# Editing a nanobody against the PB1 domain of IAA10

The starting design was a 126-residue nanobody modelled against the PB1 domain of the auxin-responsive protein IAA10 from Arabidopsis thaliana.

Target sequence: SMLVKVTMDGVIIGRKVDLNALDSYAALEKTLDLMFFQIPSPVTRSNTQGYKTIKETCTSKLLDGSSEYIITYQDKDGDWMLVGDVPWQMFLGSVTRLRIMKT

Starting design: QVQLVESGGGLVQPGGSLRLSCAASGFSFSSDSVGTMGWFRQAPGQGLEAVAAIGRSGRTTYYADSVKGRFTISRDNSKNTLYLQMNSLRAEDTAVYYCAARLPVPHIILGQSGYWGQGTLVTVSS

The two are predicted to dock like this:
């Protein structure tokens, strides 16, 4: 496995993703979108009466084409680069951590 | 004027060798924060293929499976030059070879994604 730390701007708690479980940039983007945008916050699931507001707060999107967020990675030279700028196999050999960055 | 200029292409017989060079003009690899550089190729009627890539320090490299063991990428940041040593050339290596440089995220946000060369033709034929 290749567990890589992922952070998102404005979110205190980072997560980890196993890059060896993924085979493409498309798979990575979908995994990160699910991880950071599609899972409702536990603090807003107090009862069924509040159920609608939980769904409404989960609208921020990595994959909606808004360009509000970009996915960046830090390489072994310490540079922050755009995810997708190199072939997938080079990315796997270069990445030390990921950052979902608000533009 | 800012540009990347490839050289070293030409006609060579199968089994032969060529060394491609890519020199920066109007900018510096180190002072302008050039990150990953690479070689891409396009054969007639085909899409663009990534051949090899190298990180800023040279510590990380990539080679397409079709060229592993035969091609070597290197860069000399003090000379602003990227190289591709191509050995044991085959007919299927015939293509236009392009040099590319990628910039780190701060430059991309400012609208500067990177640079491409104009290409140099490599023909491998008896």
């Amino acid at each position: 496995s290749m567990l890589v730390k992922v952070t998102m701007d404005g979110v205190i708690i980072g997560r980890k993703v196993d890059l060896n479980a993924l085979d493409s940039y498309a798979a990575l983007e979908k995994t990160l979108d699910l991880m950071f945008f599609q899972i409702p916050s536990p603090v807003t699931r107090s009862n069924t009466q509040g159920y609608k507001t939980i769904k409404e707060t989960c609208t921020s999107k990595l994959l909606d084409g808004s360009s509000e967020y970009i996915i960046t990675y830090q390489d072994k030279d310490g540079d922050w680069m755009l995810v997708g700028d190199v072939p997938w196999q080079m990315f796997l050999g270069s990445v030390t951590r990921l950052r979902i960055m608000k533009t | 004027q800012v540009q990347l200029v490839e050289s070293g292409g030409g006609l060579v017989q199968p089994g032969g060798s060529l060394r491609l060079s890519c020199a920066a003009s109007g900018f510096s690899f180190s002072s302008d924060s050039v990150g990953t550089m690479g070689w891409f190729r396009q054969a007639p009627g085909q899409g663009l293929e990534a051949v090899a890539a190298i990180g800023r320090s040279g510590r990380t490299t990539y080679y397409a499976d079709s060229v592993k063991g035969r091609f070597t990428i290197s860069r000399d940041n003090s000379k602003n030059t990227l190289y591709l040593q191509m050995n044991s050339l085959r007919a299927e290596d015939t293509a236009v070879y392009y040099c590319a440089a990628r910039l780190p995220v701060p430059h991309i946000i400012l609208g500067q994604s990177g640079y491409w060369g104009q290409g140099t033709l490599v023909t491998v034929s008896s």

All structures and effects on binding were predicted by computer rather than measured. Numbering is sequential along each chain, without an antibody scheme.

In the binder's CDR2, R56 and S57 hydrogen-bonded to target D77, and R56 formed a salt bridge with target D79. Binder T36, A53, T60 and Y62 gathered around target M90. In CDR3, V105 made a backbone hydrogen bond with target W80, while P104 and I109 rested on target M81 and M101, respectively.

Each variant was made from, and compared with, the best design so far, called the parent sequence. Edits were carried forward only where stated.

## 1. G35H

Consider G35H in CDR1. Relative to the parent sequence, predicted affinity was greatly lowered. The glycine had grazed target D79, whereas the histidine variant could not be placed reliably. The site may have lacked room for a ring.

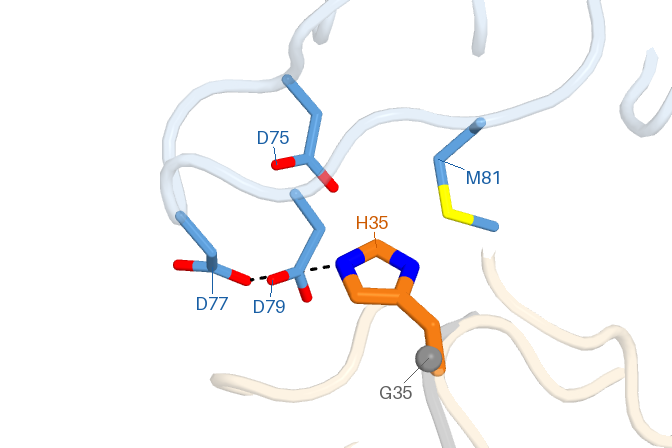
G35H is shown with the old residue in gray, the new in orange, and target D75, D77, D79 and M81 in blue. The close-ups each come from a single predicted structure, whose polar contacts are dashed; the text goes by what most predictions agree on, which may be fewer bonds.

## 2. Y62T

Consider Y62T in CDR2, which worsened predicted binding. Tyrosine had covered target P87, Q89 and M90, but threonine only brushed M90. Binder T36 and A53 also lost contact with that methionine, although binder A50 gained it. A short, polar side chain apparently covered this patch poorly.

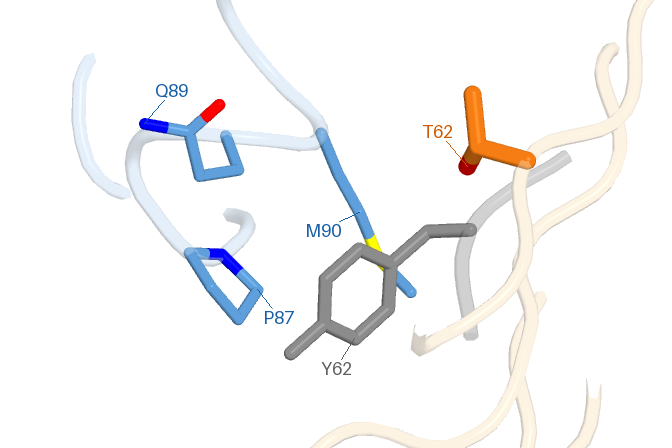
Y62T is shown with target P87, Q89 and M90.

## 3. S33G, I109S and G114F

With S33G in CDR1 and I109S and G114F in CDR3, modelled binding weakened sharply. No dependable binding arrangement emerged. Of the original residues, only I109 had made steady contact, with target M101. Lost packing or altered loop shape could have been responsible, but no single edit could be blamed.

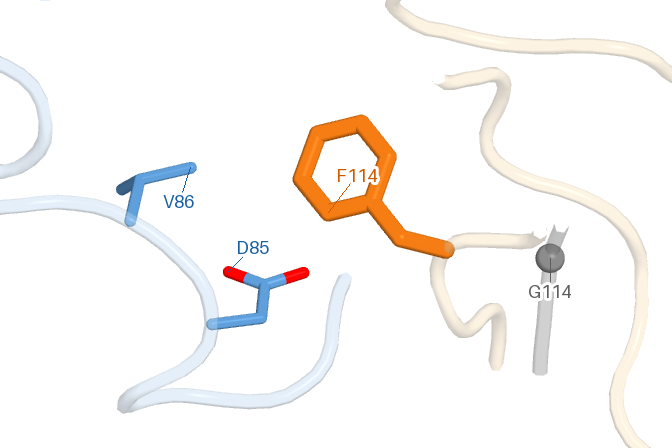
G114F is shown with target D85 and V86.

## 4. V105L

Consider V105L in CDR3. Predicted affinity was neither appreciably raised nor lowered. Leucine kept the backbone bond to target W80 and still lay against W80 and M101, but lost valine's contacts with target T72 and M81. Binder R102 gained contacts with target Y73, M81 and L82, perhaps compensating.

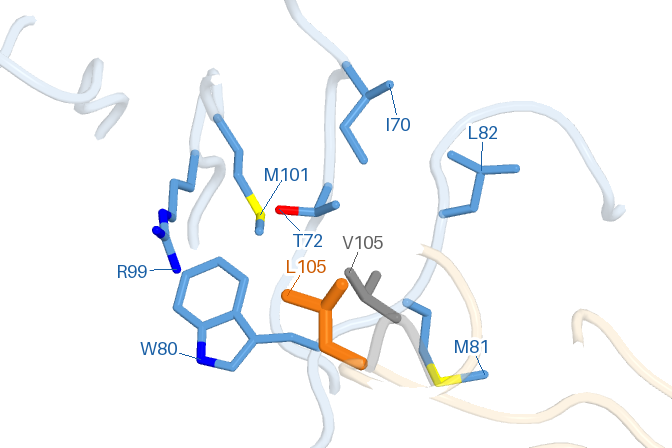
V105L is shown with target I70, T72, W80, M81, L82, R99 and M101.

## 5. Y62V

Consider Y62V, which left predicted binding about the same. Valine gave up tyrosine's contacts with target P87 and Q89 but held M90 and reached G93. Since the similarly sized threonine had fared worse, nonpolar contact with target M90 seemed more important here than an aromatic ring.

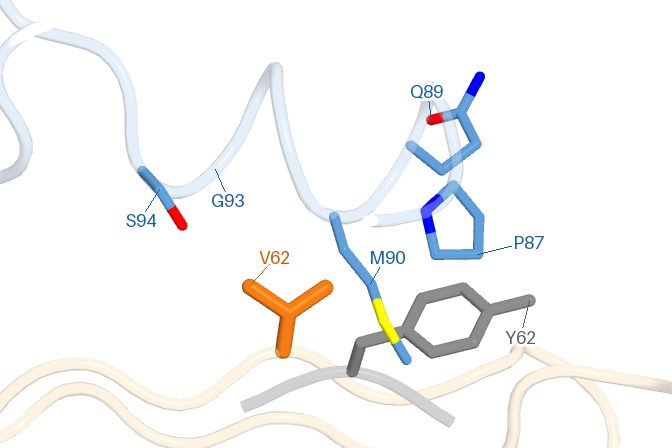
Y62V is shown with target P87, Q89, M90, G93 and S94.

## 6. L103P

With L103P in CDR3, computed binding weakened. Both residues only skimmed target M81, so local contacts did not explain the loss. Proline restricts the backbone and may have shifted the fit, since binder R56 lost part of its hold on target D77.

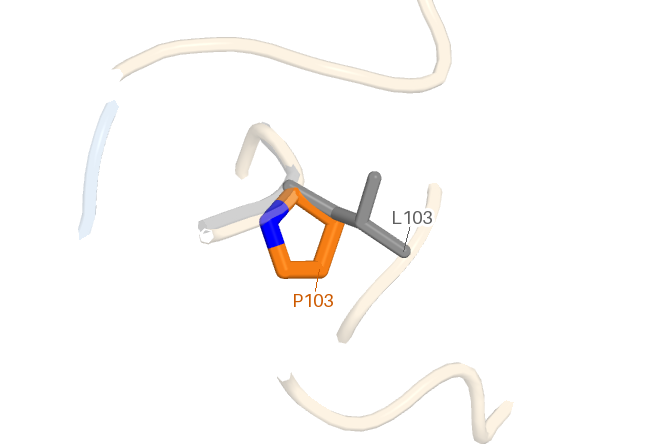
L103P is shown with no target residue near enough to draw.

## 7. R102V

Consider R102V in CDR3. Relative to the parent sequence, predicted affinity was essentially unchanged. Valine settled against target M81 and D85, which arginine had only grazed. The positive charge apparently offered little net advantage, despite the nearby aspartate.

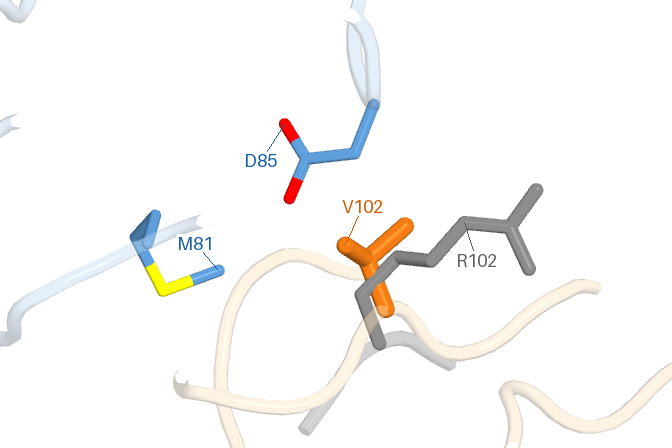
R102V is shown with target M81 and D85.

## 8. S33V

Consider S33V in CDR1, which improved predicted binding. Neither residue touched the target steadily, so contacts gave no explanation, although the branched valine may have favored a useful loop shape. S33V entered the parent sequence.

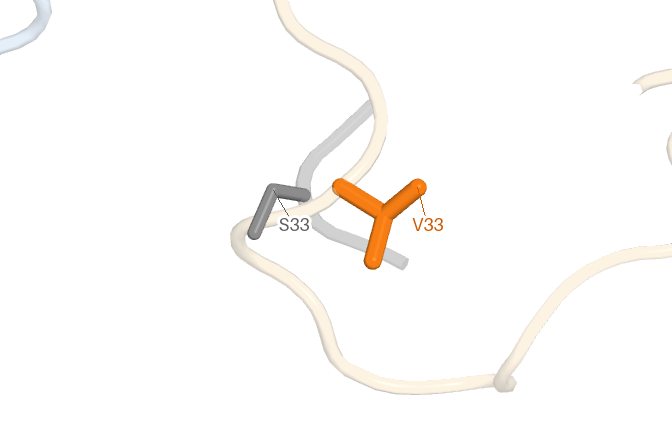
S33V is shown with no target residue near enough to draw.

## 9. R102W

With R102W, modelled binding improved. In the current parent sequence, arginine had leaned on target D85 and hydrogen-bonded to its backbone. Tryptophan lost that bond but spanned target D85 and V86, suggesting that its broad ring suited this loop. Framework F40 also gained contact with target P87, while binder T36 left target M90. R102W was carried forward.

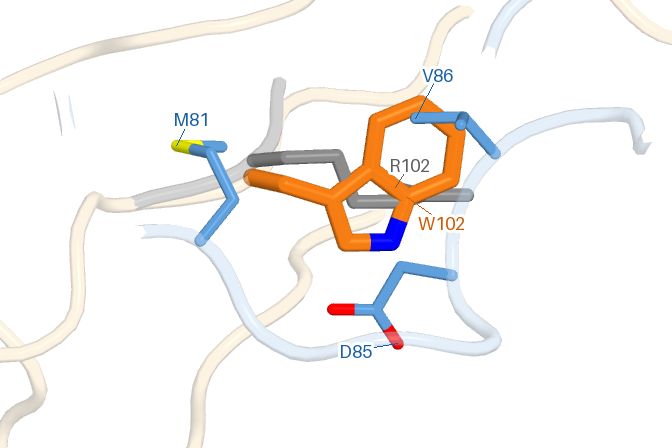
R102W is shown with target M81, D85 and V86.

## 10. P104I

Consider P104I in CDR3. Predicted affinity stayed near that of the parent sequence. Isoleucine lay against target D79 and M81 as proline had, suggesting that the proline ring was dispensable.

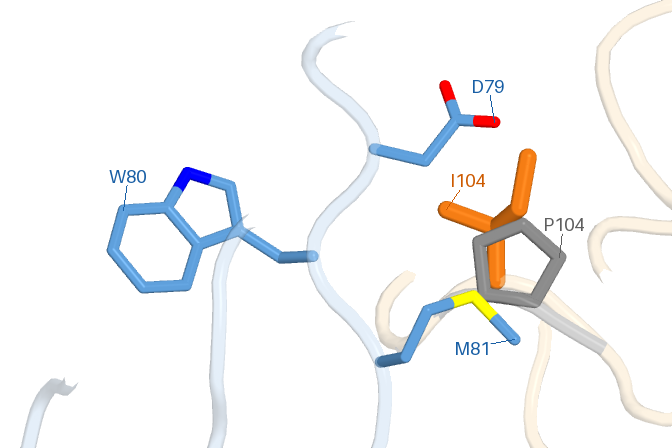
P104I is shown with target D79, W80 and M81.

## 11. W102R, P104S and H107Y

Consider W102R, P104S and H107Y in CDR3, which together left predicted binding largely alone. Arginine regained the bond to target D85's backbone but lost V86, serine loosened contact with target D79 and M81, and binder position 107 still made no steady contact. The contacts did not explain why removing tryptophan cost so little in this combination.

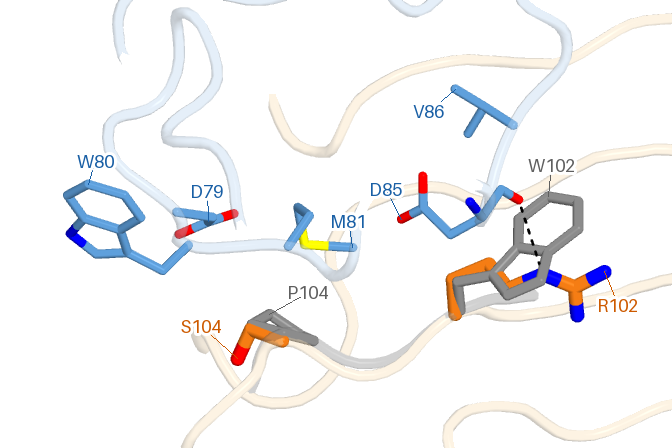
W102R and P104S are shown with target D79, W80, M81, D85 and V86.

## 12. S57N

With S57N in CDR2, computed binding held steady. Asparagine preserved serine's backbone and side-chain hydrogen bonds to target D77 and added some packing there. Either small hydrogen-bond donor seemed to suit the aspartate.

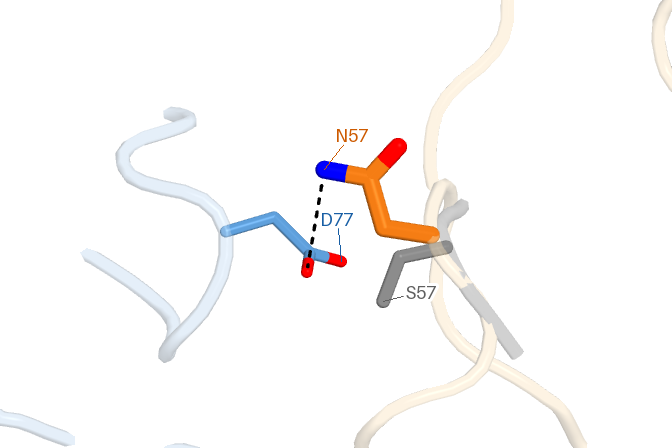
S57N is shown with target D77.

## 13. T36N

Consider T36N in CDR1. Predicted affinity scarcely moved. Asparagine kept threonine's contact with target V86, reached M81, and hydrogen-bonded to target Y73 and D85. Losses elsewhere, including the bond from binder S113 to target D85, may have offset these gains.

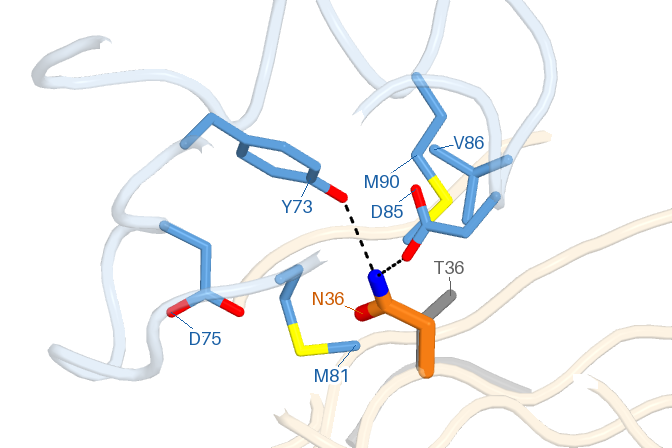
T36N is shown with target Y73, D75, M81, D85, V86 and M90.

## 14. A53W

Consider A53W in CDR2, which made little difference to predicted binding. Tryptophan retained alanine's contact with target M90 and extended to G93. The bulk was accommodated, but with trade-offs: binder A50 left target P87, and binder R56 lost its bond to the backbone of target D77.

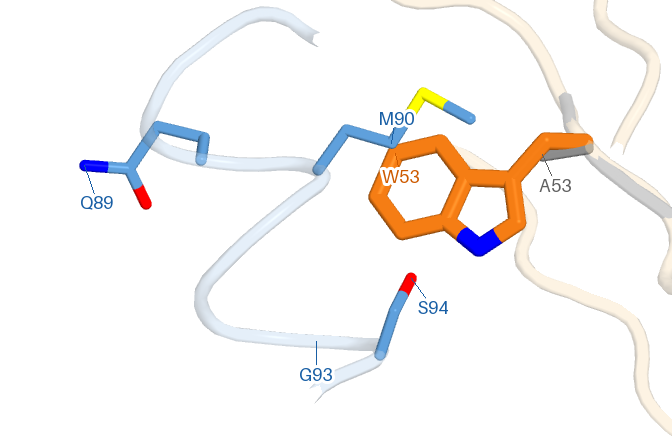
A53W is shown with target Q89, M90, G93 and S94, with the old binder laid onto the new pose.

## 15. G35F

With G35F, modelled binding weakened drastically. Glycine had sat lightly against target D79 and M81, and the phenylalanine variant had no trustworthy placement. Together with G35H, this suggested either a tight space or a backbone shape that required glycine.

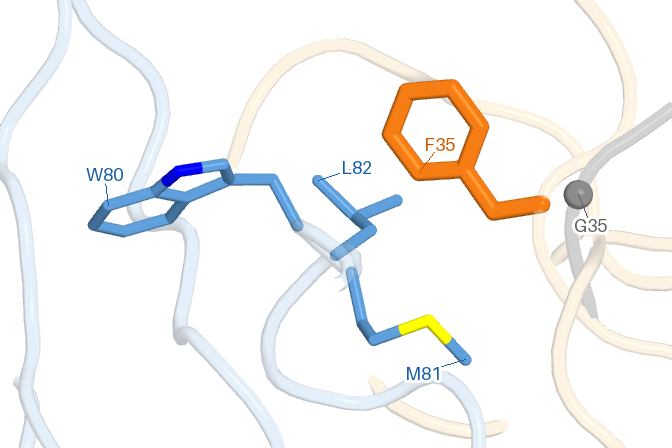
G35F is shown with target W80, M81 and L82, with the old binder laid onto the new pose.

## 16. T60Y, W102H and L103Y

Consider T60Y in CDR2 with W102H and L103Y in CDR3. Predicted affinity was greatly lowered. Binder Y60 kept target M90 and S94, reached K76 and hydrogen-bonded to D75. Binder H102 bonded to target D85's backbone but lost V86, while binder Y103 remained marginal. Lost packing at target D77, D79 and P87 may have contributed, but the edits' effects could not be separated.

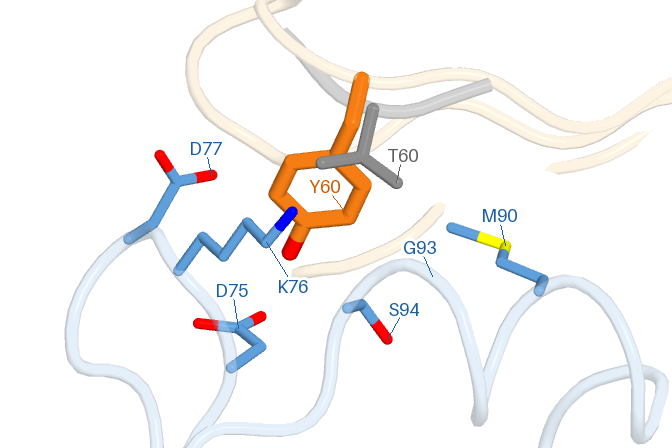
T60Y is shown with target D75, K76, D77, M90, G93 and S94.

## 17. D32S, T36S and I109R

Consider D32S and T36S in CDR1 with I109R in CDR3, which together slightly improved predicted binding. Binder S32 newly grazed target D79, and binder S36 traded firm contact with target V86 for light contact with D75, M81, V86 and M90. Binder position 109 made no steady contact before or after. A more positive charge may have suited this acidic surface, though no edit was isolated. All three entered the parent sequence.

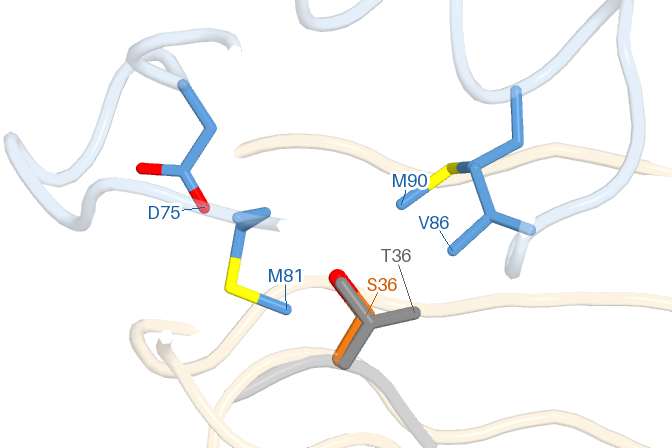
T36S is shown with target D75, M81, V86 and M90.

## 18. T60Q

With T60Q, predicted binding held steady. Glutamine kept threonine's contact with target M90 and exchanged S94 for K76, while binder R59 lost its bond to target K76's backbone. The trade appeared roughly even.

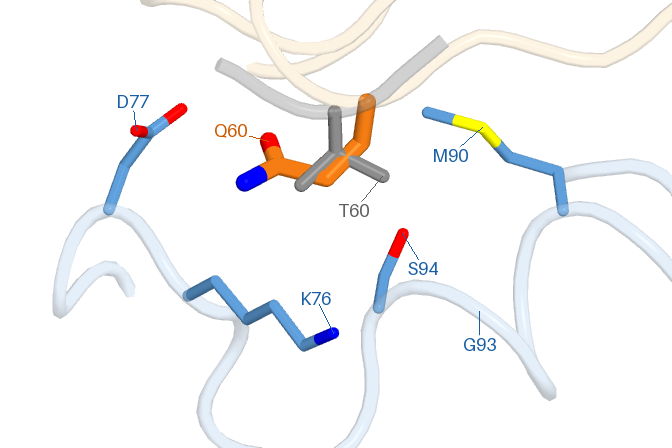
T60Q is shown with target K76, D77, M90, G93 and S94.

## The final design and the target's preferences

The best design was variant 17, carrying D32S, S33V, T36S, R102W and I109R. Its interface was modelled with confidence, and its predicted binding was far better than that of the starting design.

Final design: QVQLVESGGGLVQPGGSLRLSCAASGFSFSSSVVGSMGWFRQAPGQGLEAVAAIGRSGRTTYYADSVKGRFTISRDNSKNTLYLQMNSLRAEDTAVYYCAAWLPVPHIRLGQSGYWGQGTLVTVSS

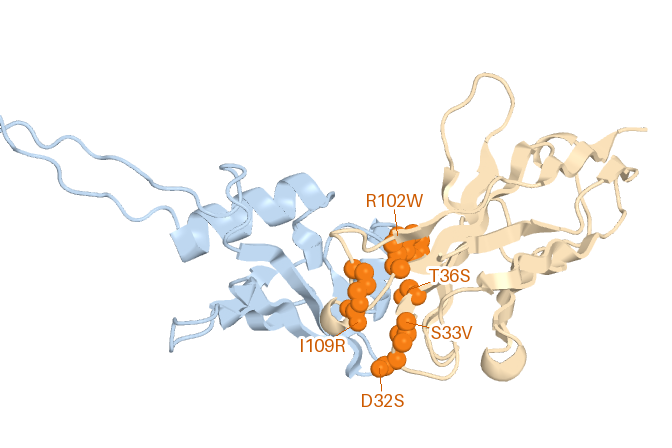
The final complex is shown with the target in pale blue, the binder in pale orange, and side chains that differ from the start as orange spheres.

The predictions favored positive charges and hydrogen-bond donors facing target D77 and D79, supplied by binder R56, R59 and serine or asparagine at 57. Around target P87 and M90 they favored largely nonpolar cover from binder F40, A50, A53, T60 and tyrosine or valine at 62. In CDR3, they favored valine or leucine at 105, backbone-bonded to target W80, and accepted proline or isoleucine at 104 against target M81. Tryptophan at binder position 102 helped over target D85 and V86, though one combination did as well without it, and binder S113 added a hydrogen bond to target D85. Away from the contact surface, valine at binder position 33 was preferred to serine.

In the binder, the predictions argued against rings in place of G35, threonine at 62 and proline at 103, and against the combined edits of variants 3 and 16. Extra bulk or new hydrogen bonds did not guarantee a predicted gain, since contacts elsewhere were often lost in exchange.